A methionine, flanked by both greasy and charged side chains, lies within the helical surface that this binder is designed to cover. The target is a bacterial polymerase beta nucleotidyltransferase domain-containing protein, and the binder is a helical miniprotein of 79 residues.

Target sequence: MIENARNALIVAGVVRHYPSVEGIYLFGSSQTESEWPDSDVDIAVLLPHDAAKRERRIQISECRHDLEKALGKGIDLVNLRLVSTVFQFQVVTTGRAIHIGDERAVDAFEMLTLSLYQRLNEERSGILREFYRTGKAYSV

Starting binder sequence: QDEQEEIRIVLEKLIRLIKRMQRRAGDGDEDLIIAIELARNFVRYIFNNKNVDDLDDEVKPLLRELYDYVVDYYRRRRQ

Co-folded model of the target and the binder:
Amino acid sequence: MIENARNALIVAGVVRHYPSVEGIYLFGSSQTESEWPDSDVDIAVLLPHDAAKRERRIQISECRHDLEKALGKGIDLVNLRLVSTVFQFQVVTTGRAIHIGDERAVDAFEMLTLSLYQRLNEERSGILREFYRTGKAYSV
Amino acid sequence: QDEQEEIRIVLEKLIRLIKRMQRRAGDGDEDLIIAIELARNFVRYIFNNKNVDDLDDEVKPLLRELYDYVVDYYRRRRQ
């Protein structure tokens, strides 16, 4: 199955089950056309906040089942709002968006994800500890 | 994997998001204001925590591009 046809099946299946989906990402090994034929397809869906909270078990959903049948491959379906910040960062930065249902919502999510990840890096780098020790502060 | 590749990817993503937001809604957009502040903070993070001279050749131009976007944005907003 060629990549464009596969992506069209994924988008159609997700949109049928989640008409309000804001974005759909491929991540992990499923990003490449040279992938081993029996590899799982890793799909992350960005749902509106209230829909994401309601979909607590997307991994065993009817959407996952239907996609598995349509693609003839194992499906790893992820509710992107409900996973860790590190996982969200990996999907946003190393994955590929194959569908944008709401560009503003996707942009806001990606900006929030980058912001939270940057804060974690600053806390781990000890910037605050050095600031308190030397009294130096840099502003724009 | 390595820190340089992560920095490169983040710089590219920030530049792309800022350009899209500016095209969509212009300089007064709340989302763009937030994105520019994040970009400024990321640029400052790099300057405060990395040796800029040691950044890969693919990273330095992106850092310059993002820095220039941030500076130009604030200059336009003062006018």

Nothing here is measured in a lab: the structures are computed, and each effect is judged by how a model rates the interface.

The methionine is the target's M111, and the binder's first two helices meet over it. On one side lie the target's charged E103, R104, D107 and E110, and elsewhere on the site are F89, L114, Y117 and Q118. Every residue named below with a number above 79 is the target's, and the rest are the binder's. Each mutant is compared with the working design, the best one so far.

The first mutant combines I9L, R24Y, I34E and I36V. In helix 1, I9 rests on the target's T93, and R24 forms salt bridges with E103 and D107 but sits near the like-charged R104. In helix 2, I34 and I36 have no lasting target contact. The set is predicted to strengthen binding and becomes the working design. L9 reaches T94 as well as T93, E34 brushes M111, and V36 stays clear. Y24 lies against E103 and R104 and hydrogen-bonds to D107. Relieving the repulsion from R104 may help, though no substitution can claim the credit alone.

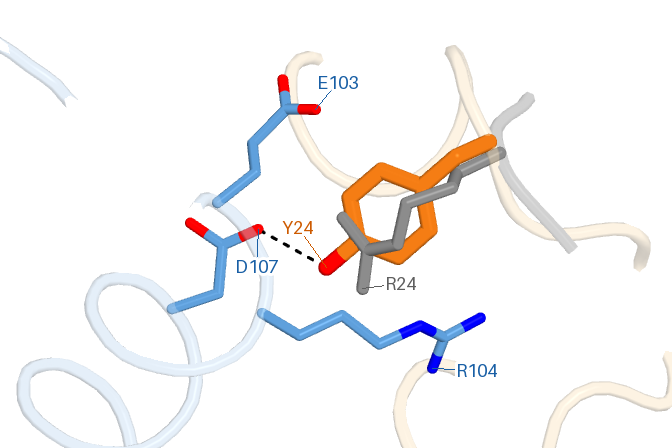
R24Y beside the target's E103, R104 and D107, with the old side chain gray, the new one orange and target residues blue. The close-ups each come from a single predicted structure, whose polar contacts are dashed; only those that persist from model to model count as bonds in the text.

V10I adds one carbon to a helix 1 side chain that leans on the target's F89. It comes out far ahead in the prediction and is kept. I10 still touches F89, while L9 now reaches that ring too and K13 gains T93. The extra carbon probably fills out the hydrophobic cluster around F89.

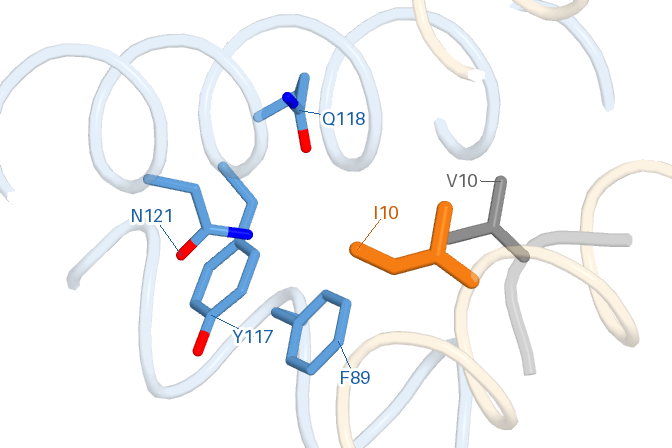
V10I with the target's F89, Y117, Q118 and N121.

L17F, E34L, F42Y and F47Y arrive together. L17 sits against the target's D107 and M111, E34 grazes M111, F42 lies on Q118, and F47 has no stable partner on the target. This mutant is predicted to weaken binding sharply and is dropped. F17 touches E110, M111 and L114, L34 loses M111, Y42 keeps Q118, and Y47 stays out of contact. Farther along helix 1, L9 lets go of F89, and K13 of V92 and T93. The bulky ring at 17 may be shifting the helix, but it is only one suspect among four.

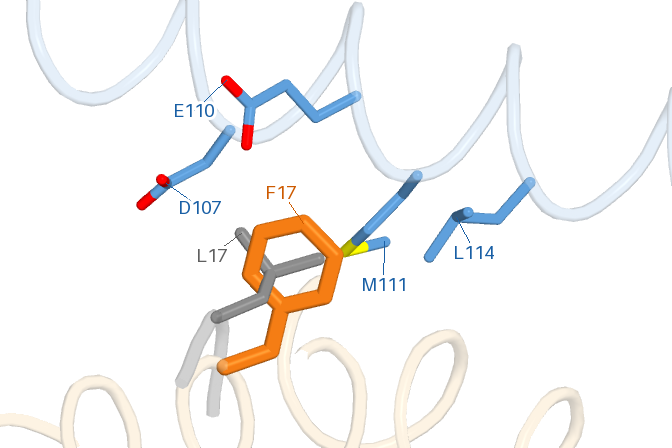
L17F with the target's D107, E110, M111 and L114.

L9F puts a ring in place of the leucine nestled among the target's F89, T93 and T94. It falls far behind in the prediction, and the model cannot place the binder with confidence. A space that suits a branched side chain is probably too tight for a rigid ring.

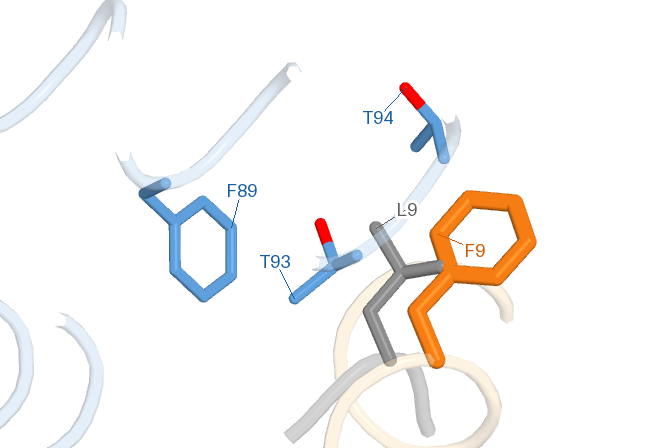
L9F with the target's F89, T93 and T94.

In helix 2, D31W replaces an aspartate that forms a salt bridge with the target's R104. The substitution is predicted to weaken binding, so D31 stays. W31 spreads over R104, A108 and M111, but that added contact apparently does not repay the lost charge pair and the cost of fitting so large a group.

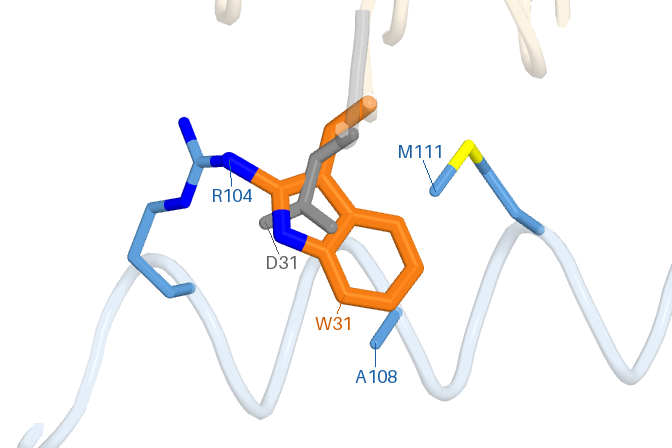
D31W with the target's R104, A108 and M111.

The target's R104 also pairs with D29, in the loop between the first two helices, and D29N removes that charge while keeping the size. The prediction puts this mutant far behind. N29 has no lasting target contact, and D31 loses its own bridge to R104. The loop's negative charge seems to anchor this end of the binder.

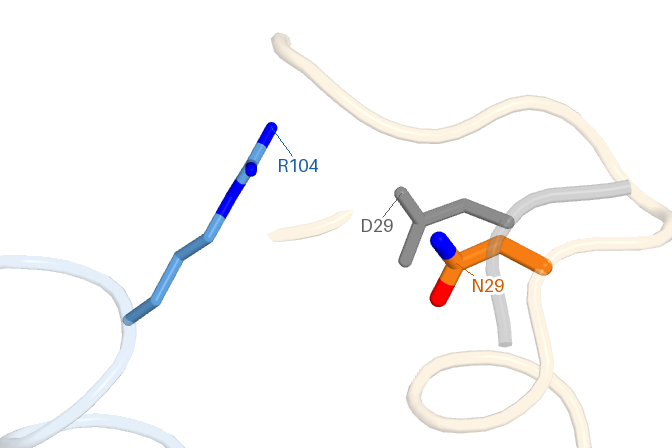
D29N with the target's R104.

Another mutant carries E6V, L17N, M21A and R44Y. E6 lies against the target's Y117 and hydrogen-bonds to it, L17 and M21 both cover D107 and M111, and R44 has no regular target contact. Predicted binding weakens greatly, and no reliable arrangement of the complex emerges. Stripping hydrophobic cover from M111 is a plausible cause, although the substitutions cannot be separated.

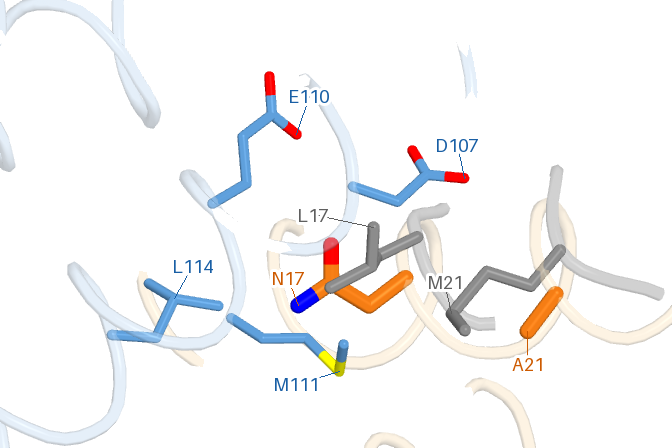
L17N and M21A, laid onto the earlier design's pose, with the target's D107, E110, M111 and L114.

L17A and R20H change the leucine over the target's D107 and M111, along with an arginine that bridges D107 and E110. The pair comes out far behind in the prediction, with the binder's position left uncertain. Alanine would leave a gap, and the shorter, mostly neutral histidine is poorly suited to spanning two acids. Either change could be responsible.

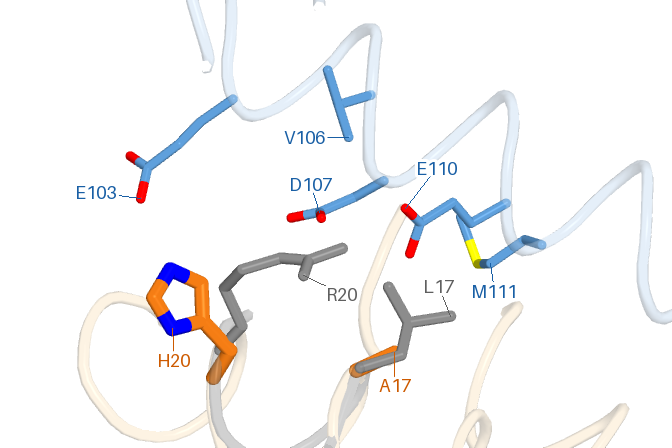
R20H and L17A, laid onto the earlier design's pose, with the target's E103, V106, D107, E110 and M111.

E6Q swaps an acid for its amide where the binder touches and hydrogen-bonds to the target's Y117. It is predicted to weaken binding greatly. Yet Q6 keeps both interactions, and the only contact lost is between Y45 and Q118. The contacts do not explain a drop this large.

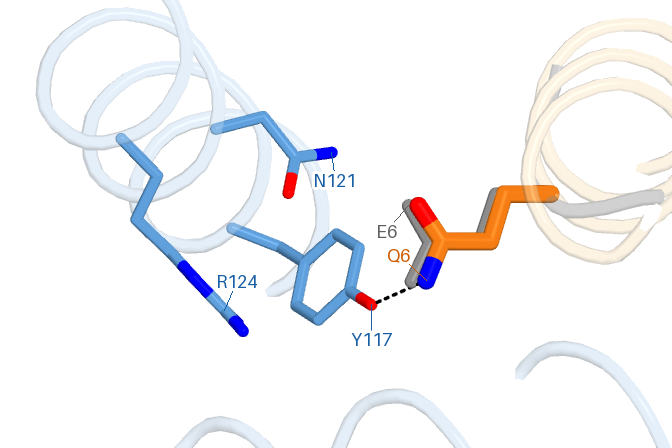
E6Q with the target's Y117, N121 and R124.

N48D adds a negative charge at a helix 2 position with no persistent target contact. The prediction is about level, and the working design stays as it is. D48 finds no partner either. Nearby, Y45 and N49 gain hydrogen bonds to the target's S125 and R129, with no evident benefit.

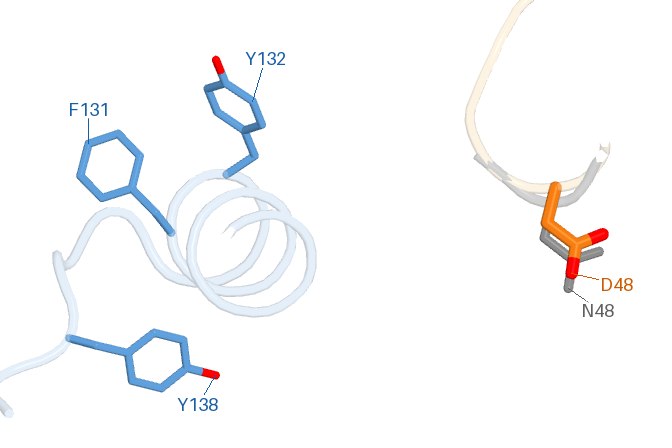
N48D with the target's F131, Y132 and Y138.

E34D shortens an acid that only skims the target's M111. Predicted binding is essentially unchanged, and E34 is retained. D34 skims M111 in the same way, so the acid's length seems to matter little here.

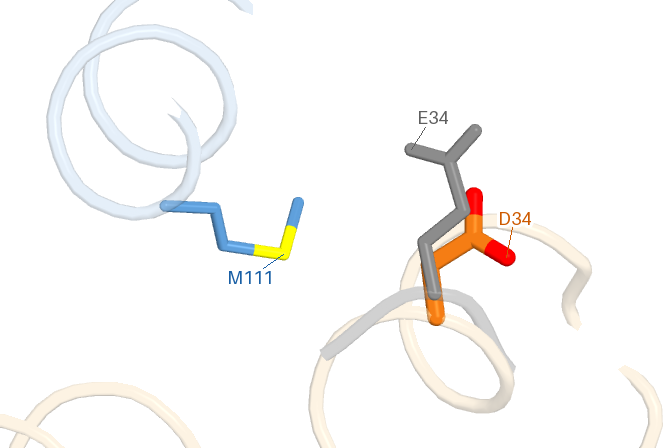
E34D with the target's M111.

L9Y returns to the leucine among the target's F89, T93 and T94. This mutant lands far behind in the prediction and has no dependable docked position. Tyrosine fares as phenylalanine does, which supports the idea that a ring is the wrong shape for this spot.

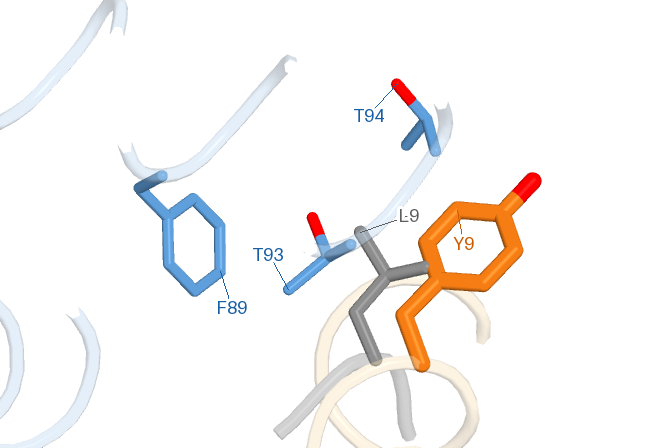
L9Y with the target's F89, T93 and T94.

E6K, F42Y, Y45E and V70I are tried as a group. E6 hydrogen-bonds to the target's Y117, F42 rests on Q118, Y45 covers Q118 and E122, and V70, in helix 3, is away from the interface. Together they are predicted to weaken binding severely. K6 touches Y117 without the hydrogen bond, Y42 keeps Q118, and I70 remains out of contact. E45 trades the ring's packing for a negative charge beside E122. That repulsion and the lost hydrogen bond are both possible causes.

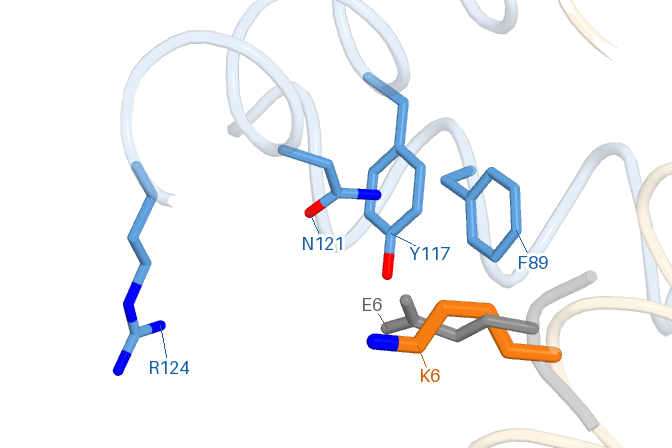
E6K with the target's F89, Y117, N121 and R124.

I10L moves the branch point of the side chain that meets the target's F89. It comes out behind in the prediction, so I10 stays. L10 still touches F89, while L38 slips from M111 to L114. Since isoleucine outperforms both valine and leucine, this position appears to be sensitive to shape as well as size.

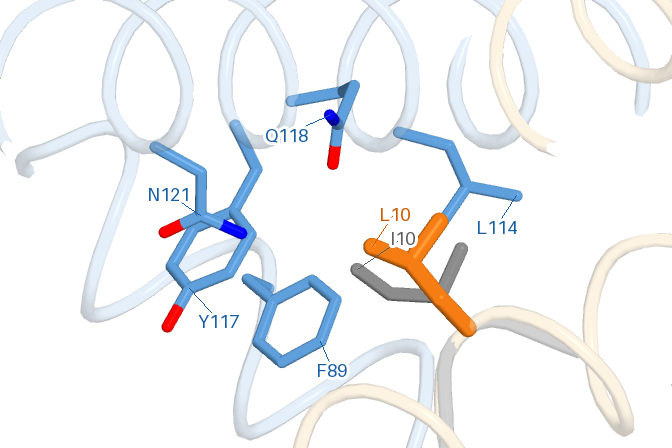
I10L with the target's F89, L114, Y117, Q118 and N121.

Y24K restores a positive charge where tyrosine lies on the target's E103 and R104 and hydrogen-bonds to D107. Binding is predicted to be much weaker. K24 does form salt bridges with E103 and D107, but D29 loses R104, L17 loses M111 and K13 loses T93. A cation here may disturb R104, whereas a neutral ring can sit beside both kinds of charge.

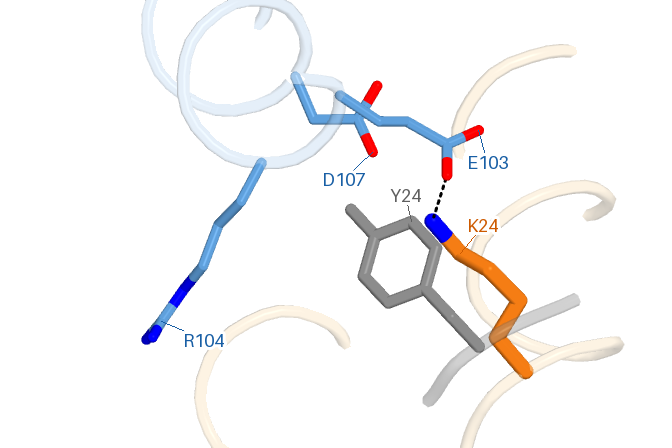
Y24K with the target's E103, R104 and D107.

One helical turn away, R20Y replaces the arginine that bridges the target's D107 and E110. The prediction leaves it far behind and settles on no trustworthy complex. With two acids as partners, this position probably needs a long, positively charged side chain.

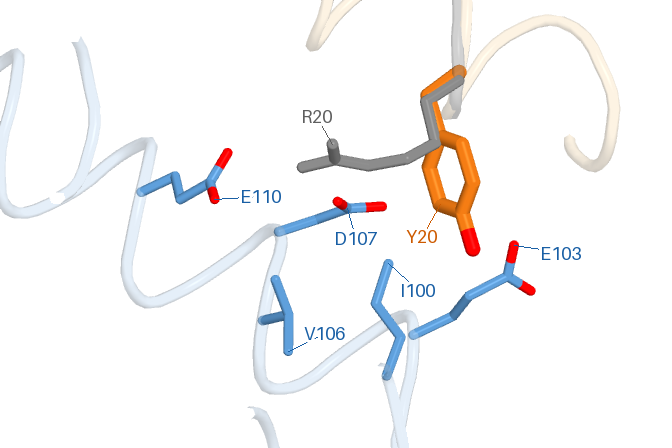
R20Y, laid onto the earlier design's pose, with the target's I100, E103, V106, D107 and E110.

E6R and P61G pair a change at the glutamate bonded to the target's Y117 with one in helix 3, off the interface. The mutant comes out ahead in the prediction and becomes the working design. R6 lies along Y117 and N121 and hydrogen-bonds to Q118 and N121, while G61 makes no target contact. Arginine's reach and multiple hydrogen-bond donors may suit this polar patch. Removing a proline could also affect helix 3, so the credit remains unassigned.

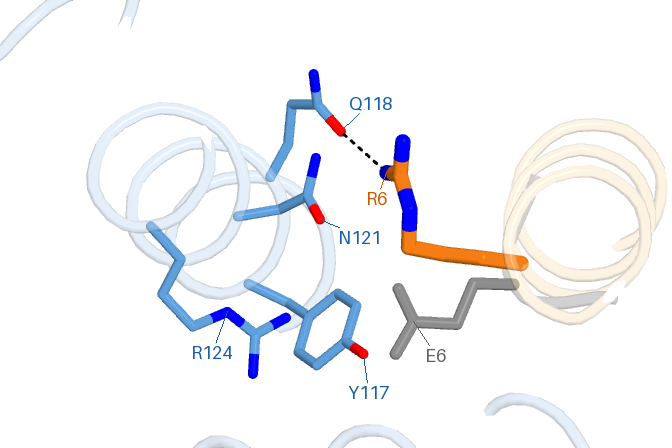
E6R with the target's Y117, Q118, N121 and R124.

L9F is now combined with Y24F. L9 sits among the target's F89, T93 and T94, while Y24 covers E103, R104 and D107 and hydrogen-bonds to the last. The pair is predicted to weaken binding drastically, and the binder's placement becomes uncertain. L9F has that effect alone, so this says little about the value of the Y24 hydroxyl.

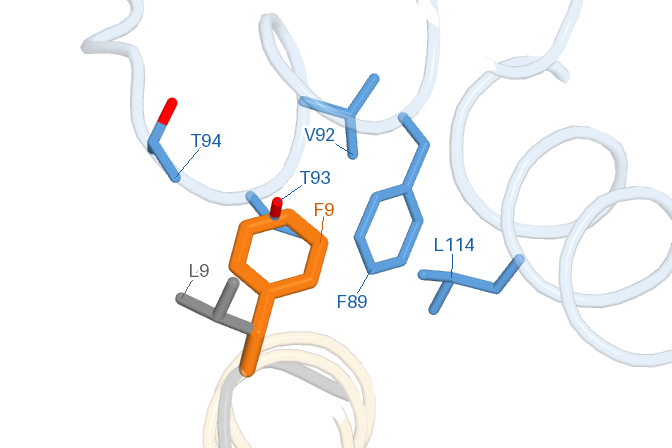
L9F, laid onto the earlier design's pose, with the target's F89, V92, T93, T94 and L114.

The next mutant brings M21I, D31L, A35V and F42Y. At this stage M21 touches the target's D107, D31 pairs with R104, A35 rests on M111 and F42 on Q118. The combination is predicted to strengthen binding and is adopted. I21, V35 and Y42 keep their predecessors' partners, and L31 settles against R104, D107 and A108. Elsewhere I10 gains Y117, L17 gains E110 and L38 gains L114, although R6 loses its bond to Q118. Modest additions of hydrophobic bulk may tighten the fit, but no single substitution is isolated. The D31 salt bridge is evidently dispensable in this setting, where D29 still holds R104.

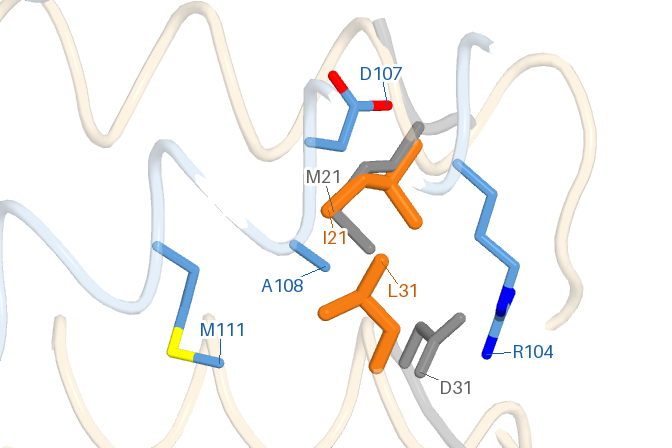
D31L and M21I with the target's R104, D107, A108 and M111.

That mutant is the best overall and comes out far ahead of the starting binder in the prediction, with a confidently modelled interface. It carries E6R, I9L, V10I, M21I, R24Y, D31L, I34E, A35V, I36V, F42Y and P61G.

Final binder sequence: QDEQERIRLILEKLIRLIKRIQRYAGDGDELLIEVVELARNYVRYIFNNKNVDDLDDEVKGLLRELYDYVVDYYRRRRQ

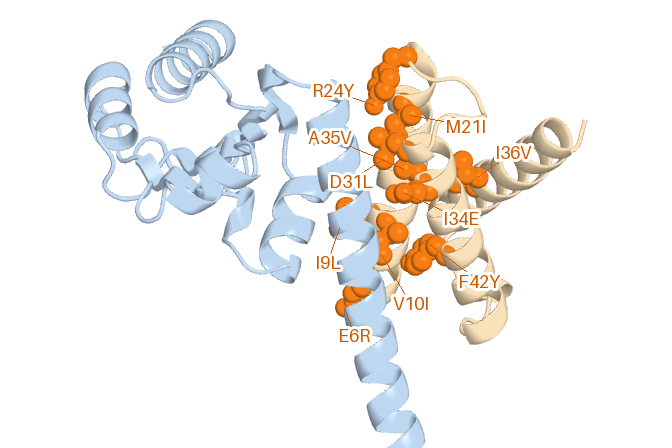
The whole final complex, with the target pale blue, the binder pale orange and the side chains that differ from the start as orange spheres.

Against this target, the predictions favor aliphatic side chains of well-matched size at the hydrophobic patches. Around the target's F89, that means leucine at binder position 9 and isoleucine at 10, the clearest gain from a single substitution. Over M111 and L114, the best design uses L14, L17, V35 and L38, with I21 and L31 alongside.

At the charged end, the predictions favor arginine at 20 for the target's D107 and E110, aspartate at 29 for R104, and tyrosine at 24, where opposite charges lie side by side. The binder's K13 also pairs with E110 and hydrogen-bonds to the backbone of V92. Along the target's Y117, Q118, N121 and E122, the best design places R6, Y42 and Y45, though each is supported only by mutants with several substitutions.

The predictions disfavor rings at 9 and 20, leucine at 10, tryptophan at 31, lysine at 24, glutamine at 6 and loss of the charge at 29. Every mutant that replaces L17 also falls far behind, always alongside other changes. Conservative swaps at 34 and 48 make little predicted difference.